The target was Mini-ribonuclease 3 from Bacillota.

Target sequence: MSEAGMGLAPVIAPMLPDGVPVSQLSPIVLAYIGDAVFEVYVRQMLIAKVVRKPNDLHRAAVRYVSAAAQAKLLRRWEPLLTEEEADIARRGRNAKSGQPPKNADPGEYRHATGLECLVGYLYYRGERDRLETLIGLAFADQPTNA

Starting antibody Fv: VH: QVQLQESGPGLVKPSETLSLTCTVSGFSVTDAYLHWVRQAPGKGLEWLGVIGPDGETFYNTPFTSRLTISVDTSKNQFSLKLSSVTAADTAVYYCARVYNADSIHWGQGTLVTVSS VL: EIVLTQSPDFQSVTPKEKVTITCRASQSVGSLLHWYQQKPDQSPKLLIKHVSTLASGIPSRFSGSGSGTDFTLTINSLEAEDAATYYCQQASPEGWTFGQGTKLEIK

Modelled complex:
């Protein structure tokens, strides 16, 4: 266990069939698991804060896991991504999923899927420190604009 | 291929505004994060600020009242203006463009001296 | 307000020796830590991105390690051309922080 990380054990050890490279998994499959992984990180980070009321926790979580919030977070990630990571996120943005939610911004929905695809990819690769760093940006203080 | 070149006056009088332009070739200024960094003689690197692809700016705290970063898309340039300069603002000024972690490019730097 | 503190400030080193430079952050920067090399009268050159990944074209004698707040740049078998100043950088998208620099000279 890393002394420098958040001290969290992996949610569940990644499980894949033998010999299947992570990069060959469907973007929709990666986004499927990435949605759950992202939610666990968000909820853990919120519970670690002093916010205790059930309604406050619910409202706070929605503000981080919404398609709009995920799209903004992915845009902040983009200058930090390697070409490989950017390709995975792009595959997620371009994936043909089912019907998007009614009244959803199609661009935000696609970017949210891109974020979830990359999260799922990093999860299966065991990139815990990378995940904590990237998702943690949603909780970091931002510089004041002038 | 990709080049960034700083330009502007090398000498600026105290209390005036330092104005520099970075010309980008090979890439657009509209799809990347565009940074200014300076280095006083014999000193370390100091980050000044950034303008993102959506036009939002972020400035290092000591400079928030004096610094403006802007983009001219028609000339594929971005600029720095630093008002009310003193001798402490004498430095080599660098521009930098970040598209992603594998595409980070720096200009050659230009020395600006603040002297009466 | 992240502060990066490098150690040492200066080191004189014999060629082919191993050099270690440390960078300590005042708060966790996760893996958003880069290392730059700067030679006199040149712009900074990226050596290592995200703690441990070599930038394109960088010799394998350079390596990086660490996490959270404590990071290390290692140069195995120092070459004469490695005489330079080295900076660590916290590289969040809306604001950078640089360490104060470590100057390496060759004996």
């Amino acid at each position: 266990m890393s002394e420098a990380g958040m001290g969290l054990a992996p949610v569940i050890a990644p499980m894949l069939p033998d010999g299947v490279p992570v990069s060959q998994l469907s973007p929709i499959v990666l986004a499927y698991i990435g949605d759950a992984v992202f939610e666990v990180y968000v909820r853990q980070m919120l519970i670690a804060k002093v916010v205790r009321k059930p309604n406050d926790l619910h409202r706070a979580a929605v503000r981080y896991v919404s398609a709009a919030a995920q799209a903004k977070l992915l845009r902040r990630w983009e200058p930090l991504l390697t070409e490989e990571e950017a390709d995975i996120a792009r595959r997620g943005r371009n994936a043909k999923s089912g019907q998007p939610p009614k009244n959803a911004d199609p661009g935000e929905y696609r970017h949210a899927t891109g974020l979830e695809c990359l999260v799922g990819y990093l999860y299966y690769r065991g990139e815990r420190d990378r995940l904590e760093t990237l998702i943690g940006l949603a909780f970091a203080d931002q510089p004041t604009n002038a | 291929q990709v080049q960034l070149q700083e330009s502007g006056p090398g000498l600026v009088k105290p209390s005036e505004t330092l104005s520099l332009t970075c010309t980008v070739s090979g890439f657009s200024v509209t799809d990347a994060y565009l940074h200014w960094v300076r280095q006083a003689p014999g000193k370390g690197l100091e980050w000044l600020g950034v303008i993102g692809p959506d036009g939002e700016t972020f400035y290092n705290t000591p400079f928030t009242s004096r610094l403006t970063i802007s983009v001219d898309t028609s000339k594929n340039q971005f600029s720095l203006k630093l008002s009310s300069v003193t001798a402490a603002d004498t430095a080599v000024y660098y521009c930098a463009r970040v598209y992603n972690a594998d595409s980070i490019h720096w200009g050659q730097g230009t020395l600006v001296t603040v002297s009466s | 307000e992240i502060v990066l503190t490098q150690s040492p400030d200066f080191q004189s080193v014999t060629p082919k020796e191993k050099v270690t430079i440390t960078c300590r952050a005042s708060q966790s920067v996760g893996s958003l830590l880069h290392w730059y090399q700067q030679k006199p009268d040149q712009s900074p050159k990226l050596l290592i991105k995200h703690v441990s990944t070599l930038a394109s074209g960088i010799p394998s004698r350079f390596s990086g390690s660490g996490s959270g707040t404590d990071f290390t740049l290692t140069i195995n078998s120092l070459e004469a051309e490695d005489a330079a100043t080295y900076y660590c950088q916290q590289a969040s998208p809306e604001g950078w922080t640089f360490g104060q620099g470590t100057k390496l000279e060759i004996k």

Every structure here was a computed model of the complex, and every binding outcome a prediction drawn from it rather than a measurement.

The first mutant, VL S31->M in CDR-L1 (numbering runs sequentially along each chain), was a drop, predicted to bind far worse than the start. The serine had hydrogen-bonded to target T133 through both its side chain and its backbone. With methionine there, the Fv could not be placed reliably on the target. A long, nonpolar side chain cannot replace a hydroxyl's hydrogen bond, and it probably suited this polar spot poorly. The start remained the working design.

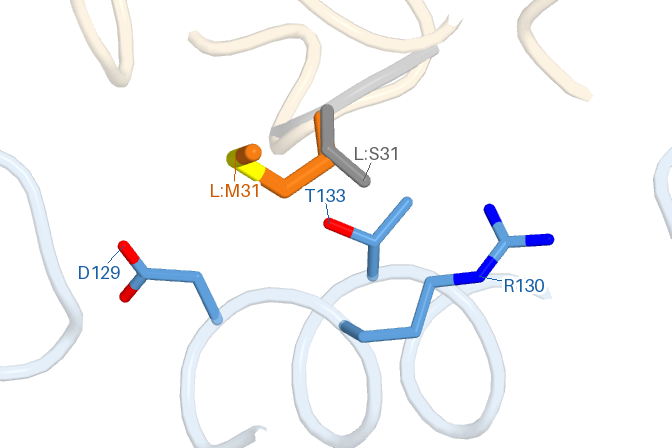
VL S31->M laid onto the earlier pose, with the old side chain gray, the new one orange, and target D129, R130 and T133 blue. Throughout, dashed lines are the polar contacts of just the one model drawn; the description keeps to bonds found in a majority of the models.

Incorporating VH D102->Y in CDR-H3 sharply reduced predicted affinity. The aspartate had rested against target T82 and E83 and hydrogen-bonded to the E83 backbone, where a loop runs into a helix. Short carboxylates are good partners for the exposed backbone NH groups at such places. The mutant gave no trustworthy binding geometry, so I can only infer that the bulky ring failed to do the same job.

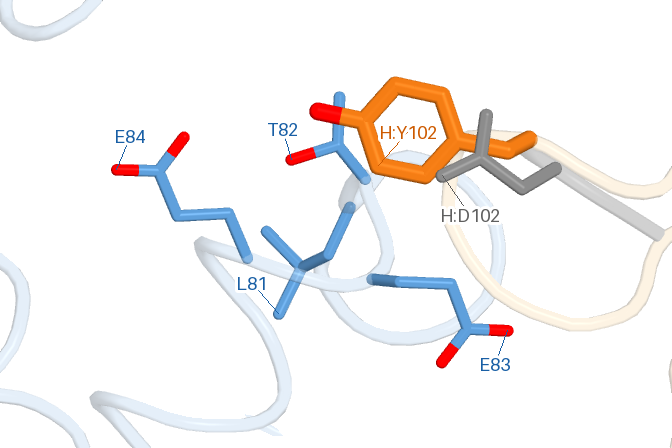
VH D102->Y laid onto the earlier pose, beside target L81, T82, E83 and E84.

The prediction for VL H50->V in CDR-L2 placed it far below the working design. Histidine had made a hydrogen bond to the backbone of target L80 while lying against L80 and R130. Valine is shorter and has no polar group to offer, which may be why the modelled complex no longer settled into a clear arrangement.

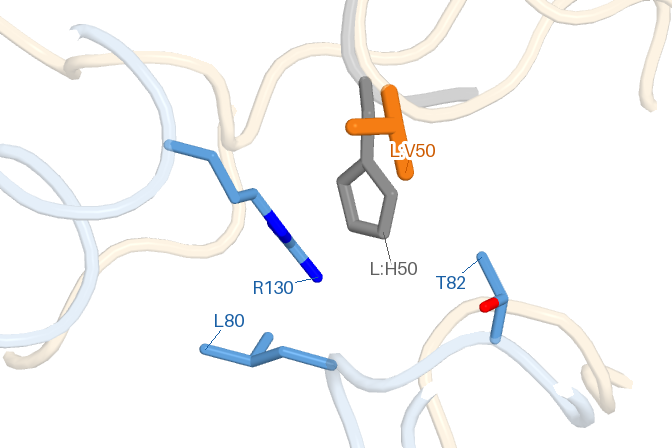
VL H50->V superimposed on the earlier pose, with target L80, T82 and R130.

The binder bearing VH N100->T in CDR-H3 was predicted to stick to the target much worse than the working design. The asparagine had hydrogen-bonded to target E83, and without it the binding mode became uncertain. Threonine can also donate a hydrogen bond, but it is shorter and branches next to the backbone, so its hydroxyl presumably could not sit where the amide had.

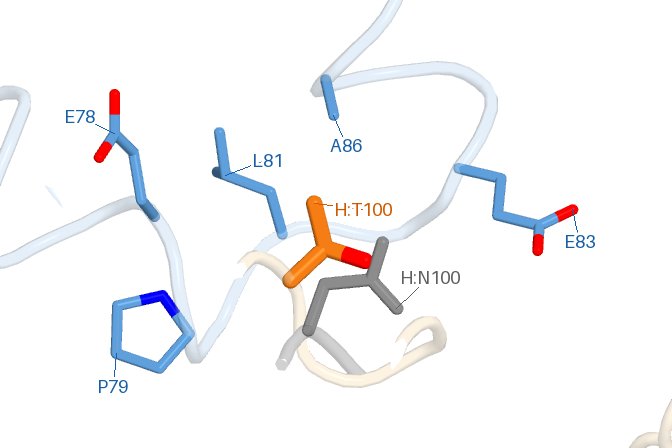
VH N100->T near target E78, P79, L81, E83 and A86.

Assessed for binding, the VL G95->I mutant in CDR-L3 was computed to hold the target more strongly than the working design. Glycine had made no consistent contact, whereas isoleucine leaned on target P143 near the C-terminus. Elsewhere, VL H50 stopped packing against target L80. The new nonpolar contact may have outweighed that loss, and replacing a flexible glycine may also have steadied the loop. This mutant became the working design.

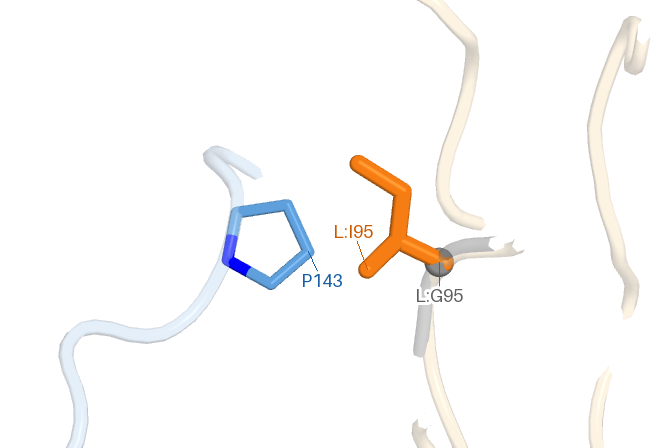
VL G95->I with target P143.

The mutant combining VH G52->W in CDR-H2 with VH Y99->K in CDR-H3 was expected to show stronger binding than the working design. Tryptophan lay against target R76, where glycine had offered no lasting contact. The tyrosine had only brushed target E78 and P79, and the lysine brushed those and E83. VH Y33 also gained a hydrogen bond to target E78. An indole pairs well with arginine, and a positive charge suits a patch of glutamates, so either edit could have helped. Neither was tried alone, and both were carried forward.

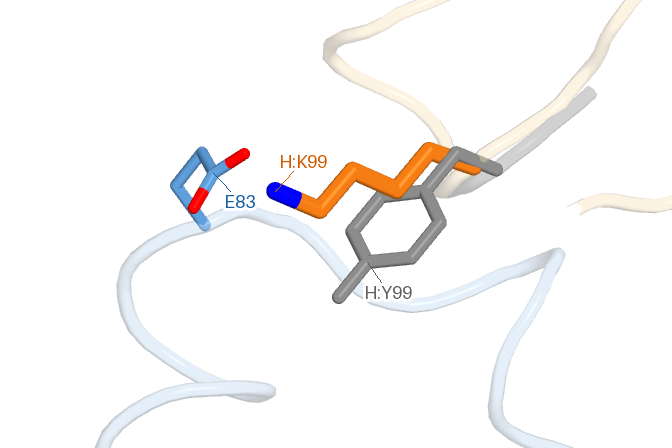
VH Y99->K with target E83.

The VH F58->M mutant in CDR-H2 was dropped, with far weaker predicted binding. Phenylalanine had contacted target P143, and methionine touched both P143 and N145. VH E56 even gained a salt bridge to target R75, and VL E94 gained packing against target R76. Those contacts did not explain the result. A rigid aromatic ring may have given support that a flexible chain could not.

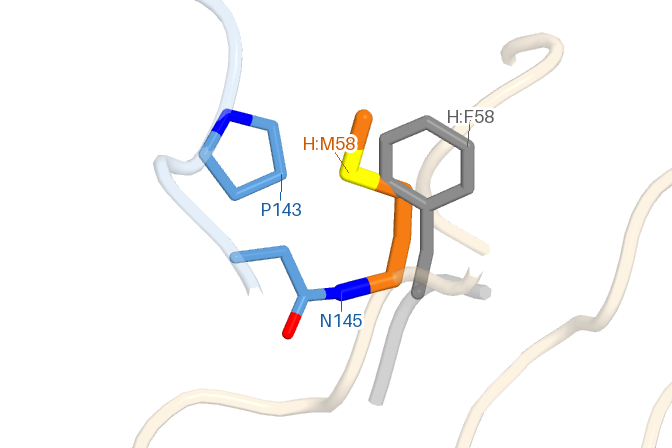
VH F58->M beside target P143 and N145.

Introducing VH N100->R cut modelled affinity heavily. Arginine traded the hydrogen bond to target E83 for one to the E78 backbone, and stretched along E83 and A86. Meanwhile VH Y33 lost its hydrogen bond to target E78, VH D102 its packing on E83, and VL H50 its hydrogen bond to the L80 backbone. A positive charge looked reasonable among glutamates, but fitting in so long a side chain apparently disturbed the surrounding contacts.

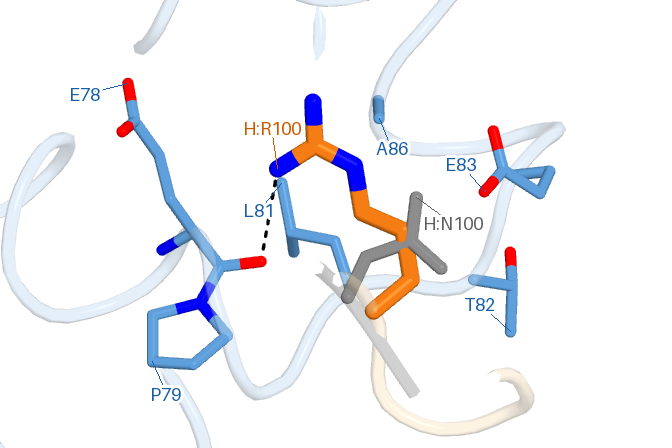
VH N100->R among target E78, P79, L81, T82, E83 and A86.

VL L32->K in CDR-L1 came out below the working design in predicted binding. Leucine had nestled against target L80 and T133, while lysine only grazed L80 and L137. VH D102 lost its packing on target T82 and E83, and VL S31 lost its hydrogen bond to T133. CDR-H2 picked up contacts, with VH W52 touching target K72, VH D54 touching R75, and VH E56 forming a salt bridge with K72. My reading was that a charge on this nonpolar patch shifted the Fv toward less useful contacts.

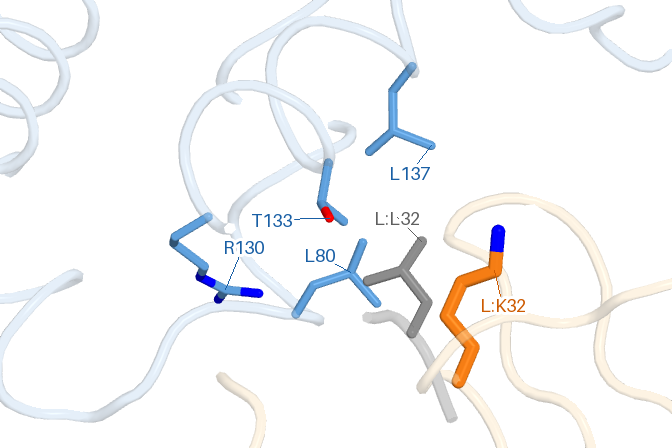
VL L32->K with target L80, R130, T133 and L137.

With VH N100->Q, the binder was predicted to grip the target far less well than the working design. Glutamine kept the amide but, with one more methylene, rested on target A86 and made no hydrogen bond to E83. VH D102 also lost its packing against target E83. Taken with the threonine and arginine mutants, this suggested that the position needed a donor with just the reach of asparagine.

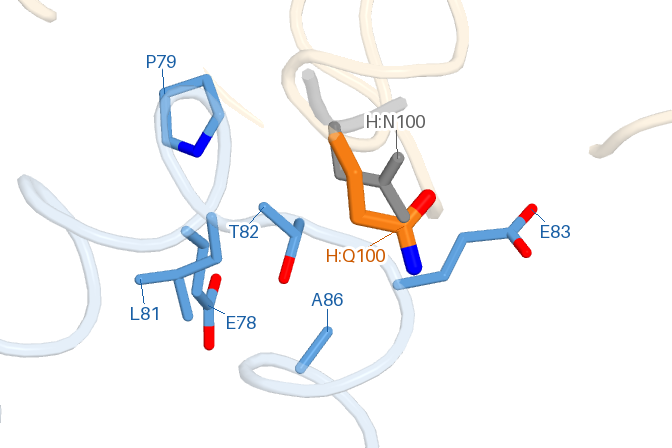
VH N100->Q among target E78, P79, L81, T82, E83 and A86.

When VH F58->Y and VH D102->A were assessed together, the mutant was computed to bind much less strongly than the working design. No dependable placement emerged, so there were no new contacts to read. Tyrosine preserved the ring that had met target P143, while alanine removed the carboxylate that had bonded to the target E83 backbone. This mutant alone could not divide the blame between them.

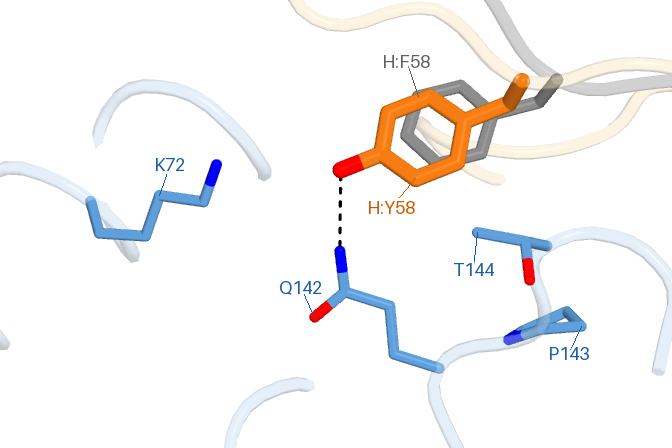
VH F58->Y in the double mutant, with target K72, Q142, P143 and T144.

VH F58->Y by itself was expected to bind on par with the working design, and it was not kept. Tyrosine held the contact with target P143 and added one with N145. Since methionine had touched the same residues and fared badly, the aromatic ring seemed to be what mattered. The result also pointed to VH D102->A as the likely trouble in the double mutant, consistent with the earlier tyrosine at that position.

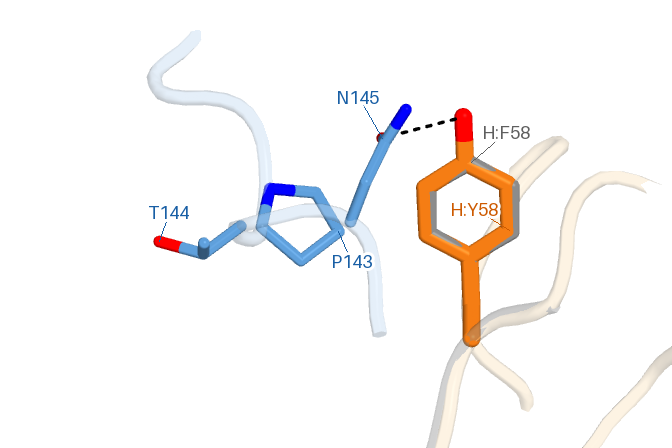
VH F58->Y beside target P143, T144 and N145.

The VL S31->D mutant was a keeper, predicted to bind the target better. In the working design, serine had offered only a hydrogen bond to target T133. Aspartate packed against R130 and T133, formed a salt bridge with R130, and hydrogen-bonded to T133 through the backbone. Unlike methionine it stayed short and polar, and its charge complemented the arginine, which was the likeliest source of the gain. It joined the working design.

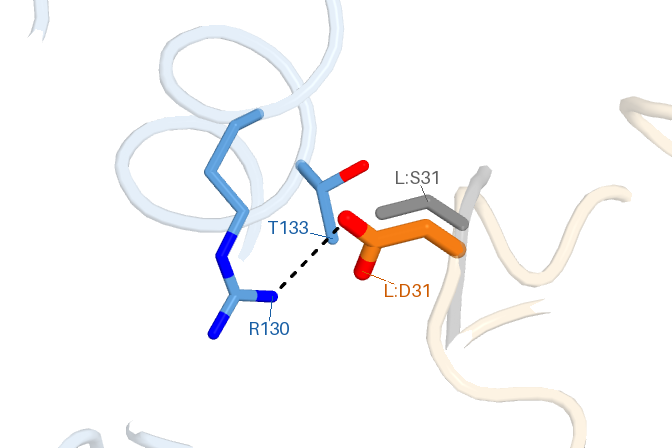
VL S31->D with target R130 and T133.

Putting VH A101->H into CDR-H3 greatly lowered predicted affinity. Alanine had made backbone-to-backbone hydrogen bonds with target P79 and L81. Histidine retained them and added contact with L80, while VH N100 gained packing on target L81 and A86. However, VL D31 lost its backbone hydrogen bond to target T133, and VL P93 lost touch with L137. Extra bulk where the two backbones met may have levered VL away from its helix.

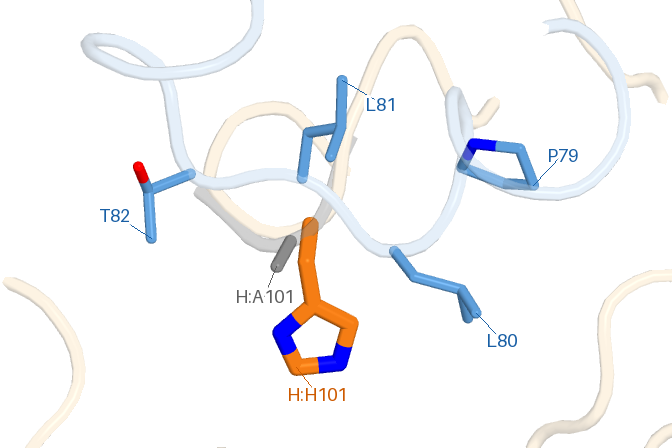
VH A101->H with target P79, L80, L81 and T82.

The calculation put VL S92->G in CDR-L3 level with the working design. Serine and glycine each only skimmed target L80, so the hydroxyl had probably contributed little. The serine stayed.

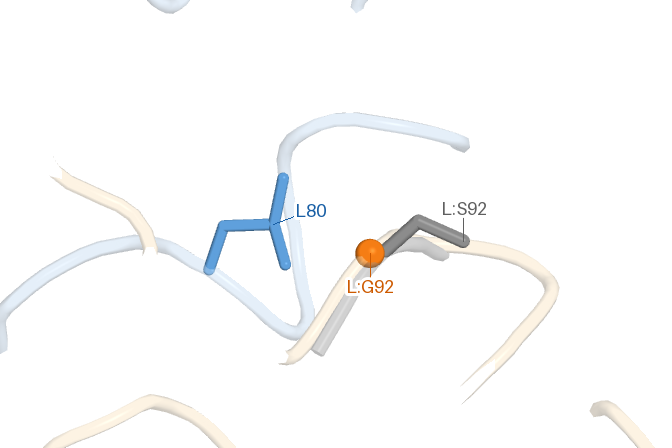
VL S92->G near target L80.

The binder carrying VH A32->G in CDR-H1 was predicted to stick about as well as the working design. Neither residue made a persistent contact with the target, and the loop seemed to tolerate losing the methyl group. The edit was not carried forward.

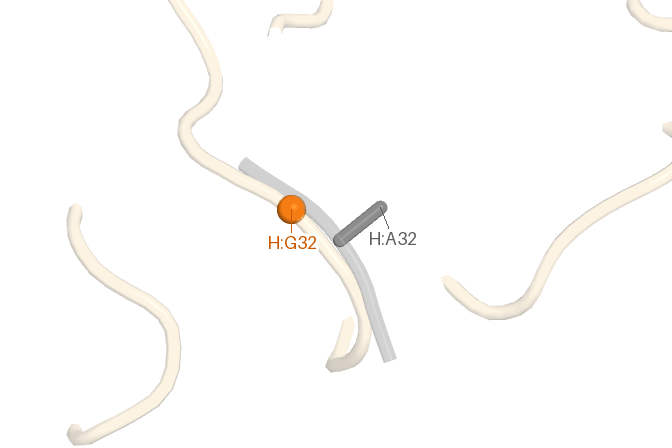
VH A32->G, with no target residue close enough to be drawn.

Evaluated as a pair, VH Y33->F in CDR-H1 and VL L32->H gave weaker modelled binding than the working design. Phenylalanine still lay against target E78 and P79 but, lacking the hydroxyl, lost the hydrogen bonds to E78 and the R75 backbone. Histidine kept leucine's contacts with target L80 and T133, though VL D31 lost its backbone hydrogen bond to T133. A new salt bridge from VH D54 to target R75 and packing of VH A101 on L80 evidently did not compensate. The missing hydroxyl, the more polar residue against L80, or both could have been responsible.

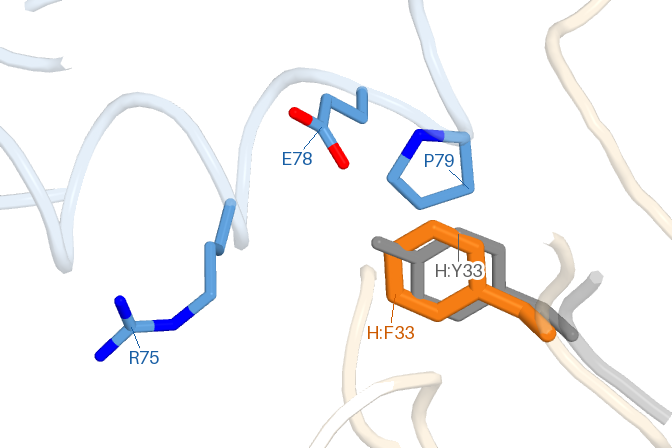
VH Y33->F with target R75, E78 and P79.

The best design overall carried VH G52->W, VH Y99->K, VL S31->D and VL G95->I. It was predicted to bind far better than the start, and its interface was modelled with confidence.

Final design: VH: QVQLQESGPGLVKPSETLSLTCTVSGFSVTDAYLHWVRQAPGKGLEWLGVIWPDGETFYNTPFTSRLTISVDTSKNQFSLKLSSVTAADTAVYYCARVKNADSIHWGQGTLVTVSS VL: EIVLTQSPDFQSVTPKEKVTITCRASQSVGDLLHWYQQKPDQSPKLLIKHVSTLASGIPSRFSGSGSGTDFTLTINSLEAEDAATYYCQQASPEIWTFGQGTKLEIK

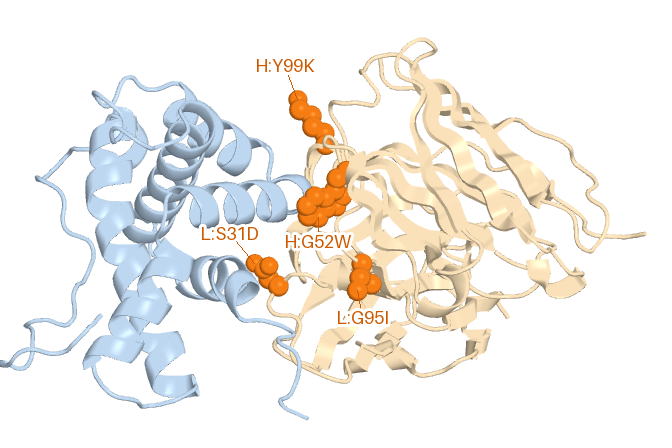
The whole final complex, with the target pale blue, the binder pale orange, and side chains that differ from the start as orange spheres.

The predictions favored a binder that gripped target residues R75 to E83, with CDR-H3 fitted closely to the backbone there. That meant asparagine at VH 100 for target E83, a small alanine at VH 101 where the backbones paired, and aspartate at VH 102 at the start of the helix. Around them, the best design kept VH Y33 bonded to target R75 and E78, VH V98 against P79, VL H50 bonded to the L80 backbone, and VL E94 in a salt bridge with R76. Toward the neighboring target helix, the predictions favored a short acidic residue at VL 31 facing R130, and a nonpolar leucine at VL 32 against L80 and T133, with VL P93 covering L80 and L137.

At the edges, they favored an aromatic ring at VH 58, isoleucine over glycine at VL 95, and VH W52 together with VH K99, although none of these held a steady target contact in the final model. They disfavored bulk at VL 31 or VH 101, lysine at VL 32, valine at VL 50, methionine at VH 58, and every replacement tried at VH 100 or VH 102. Several mutants gained contacts and still lost predicted affinity, so preserving the central hydrogen bonds appeared to matter more than touching more of the target.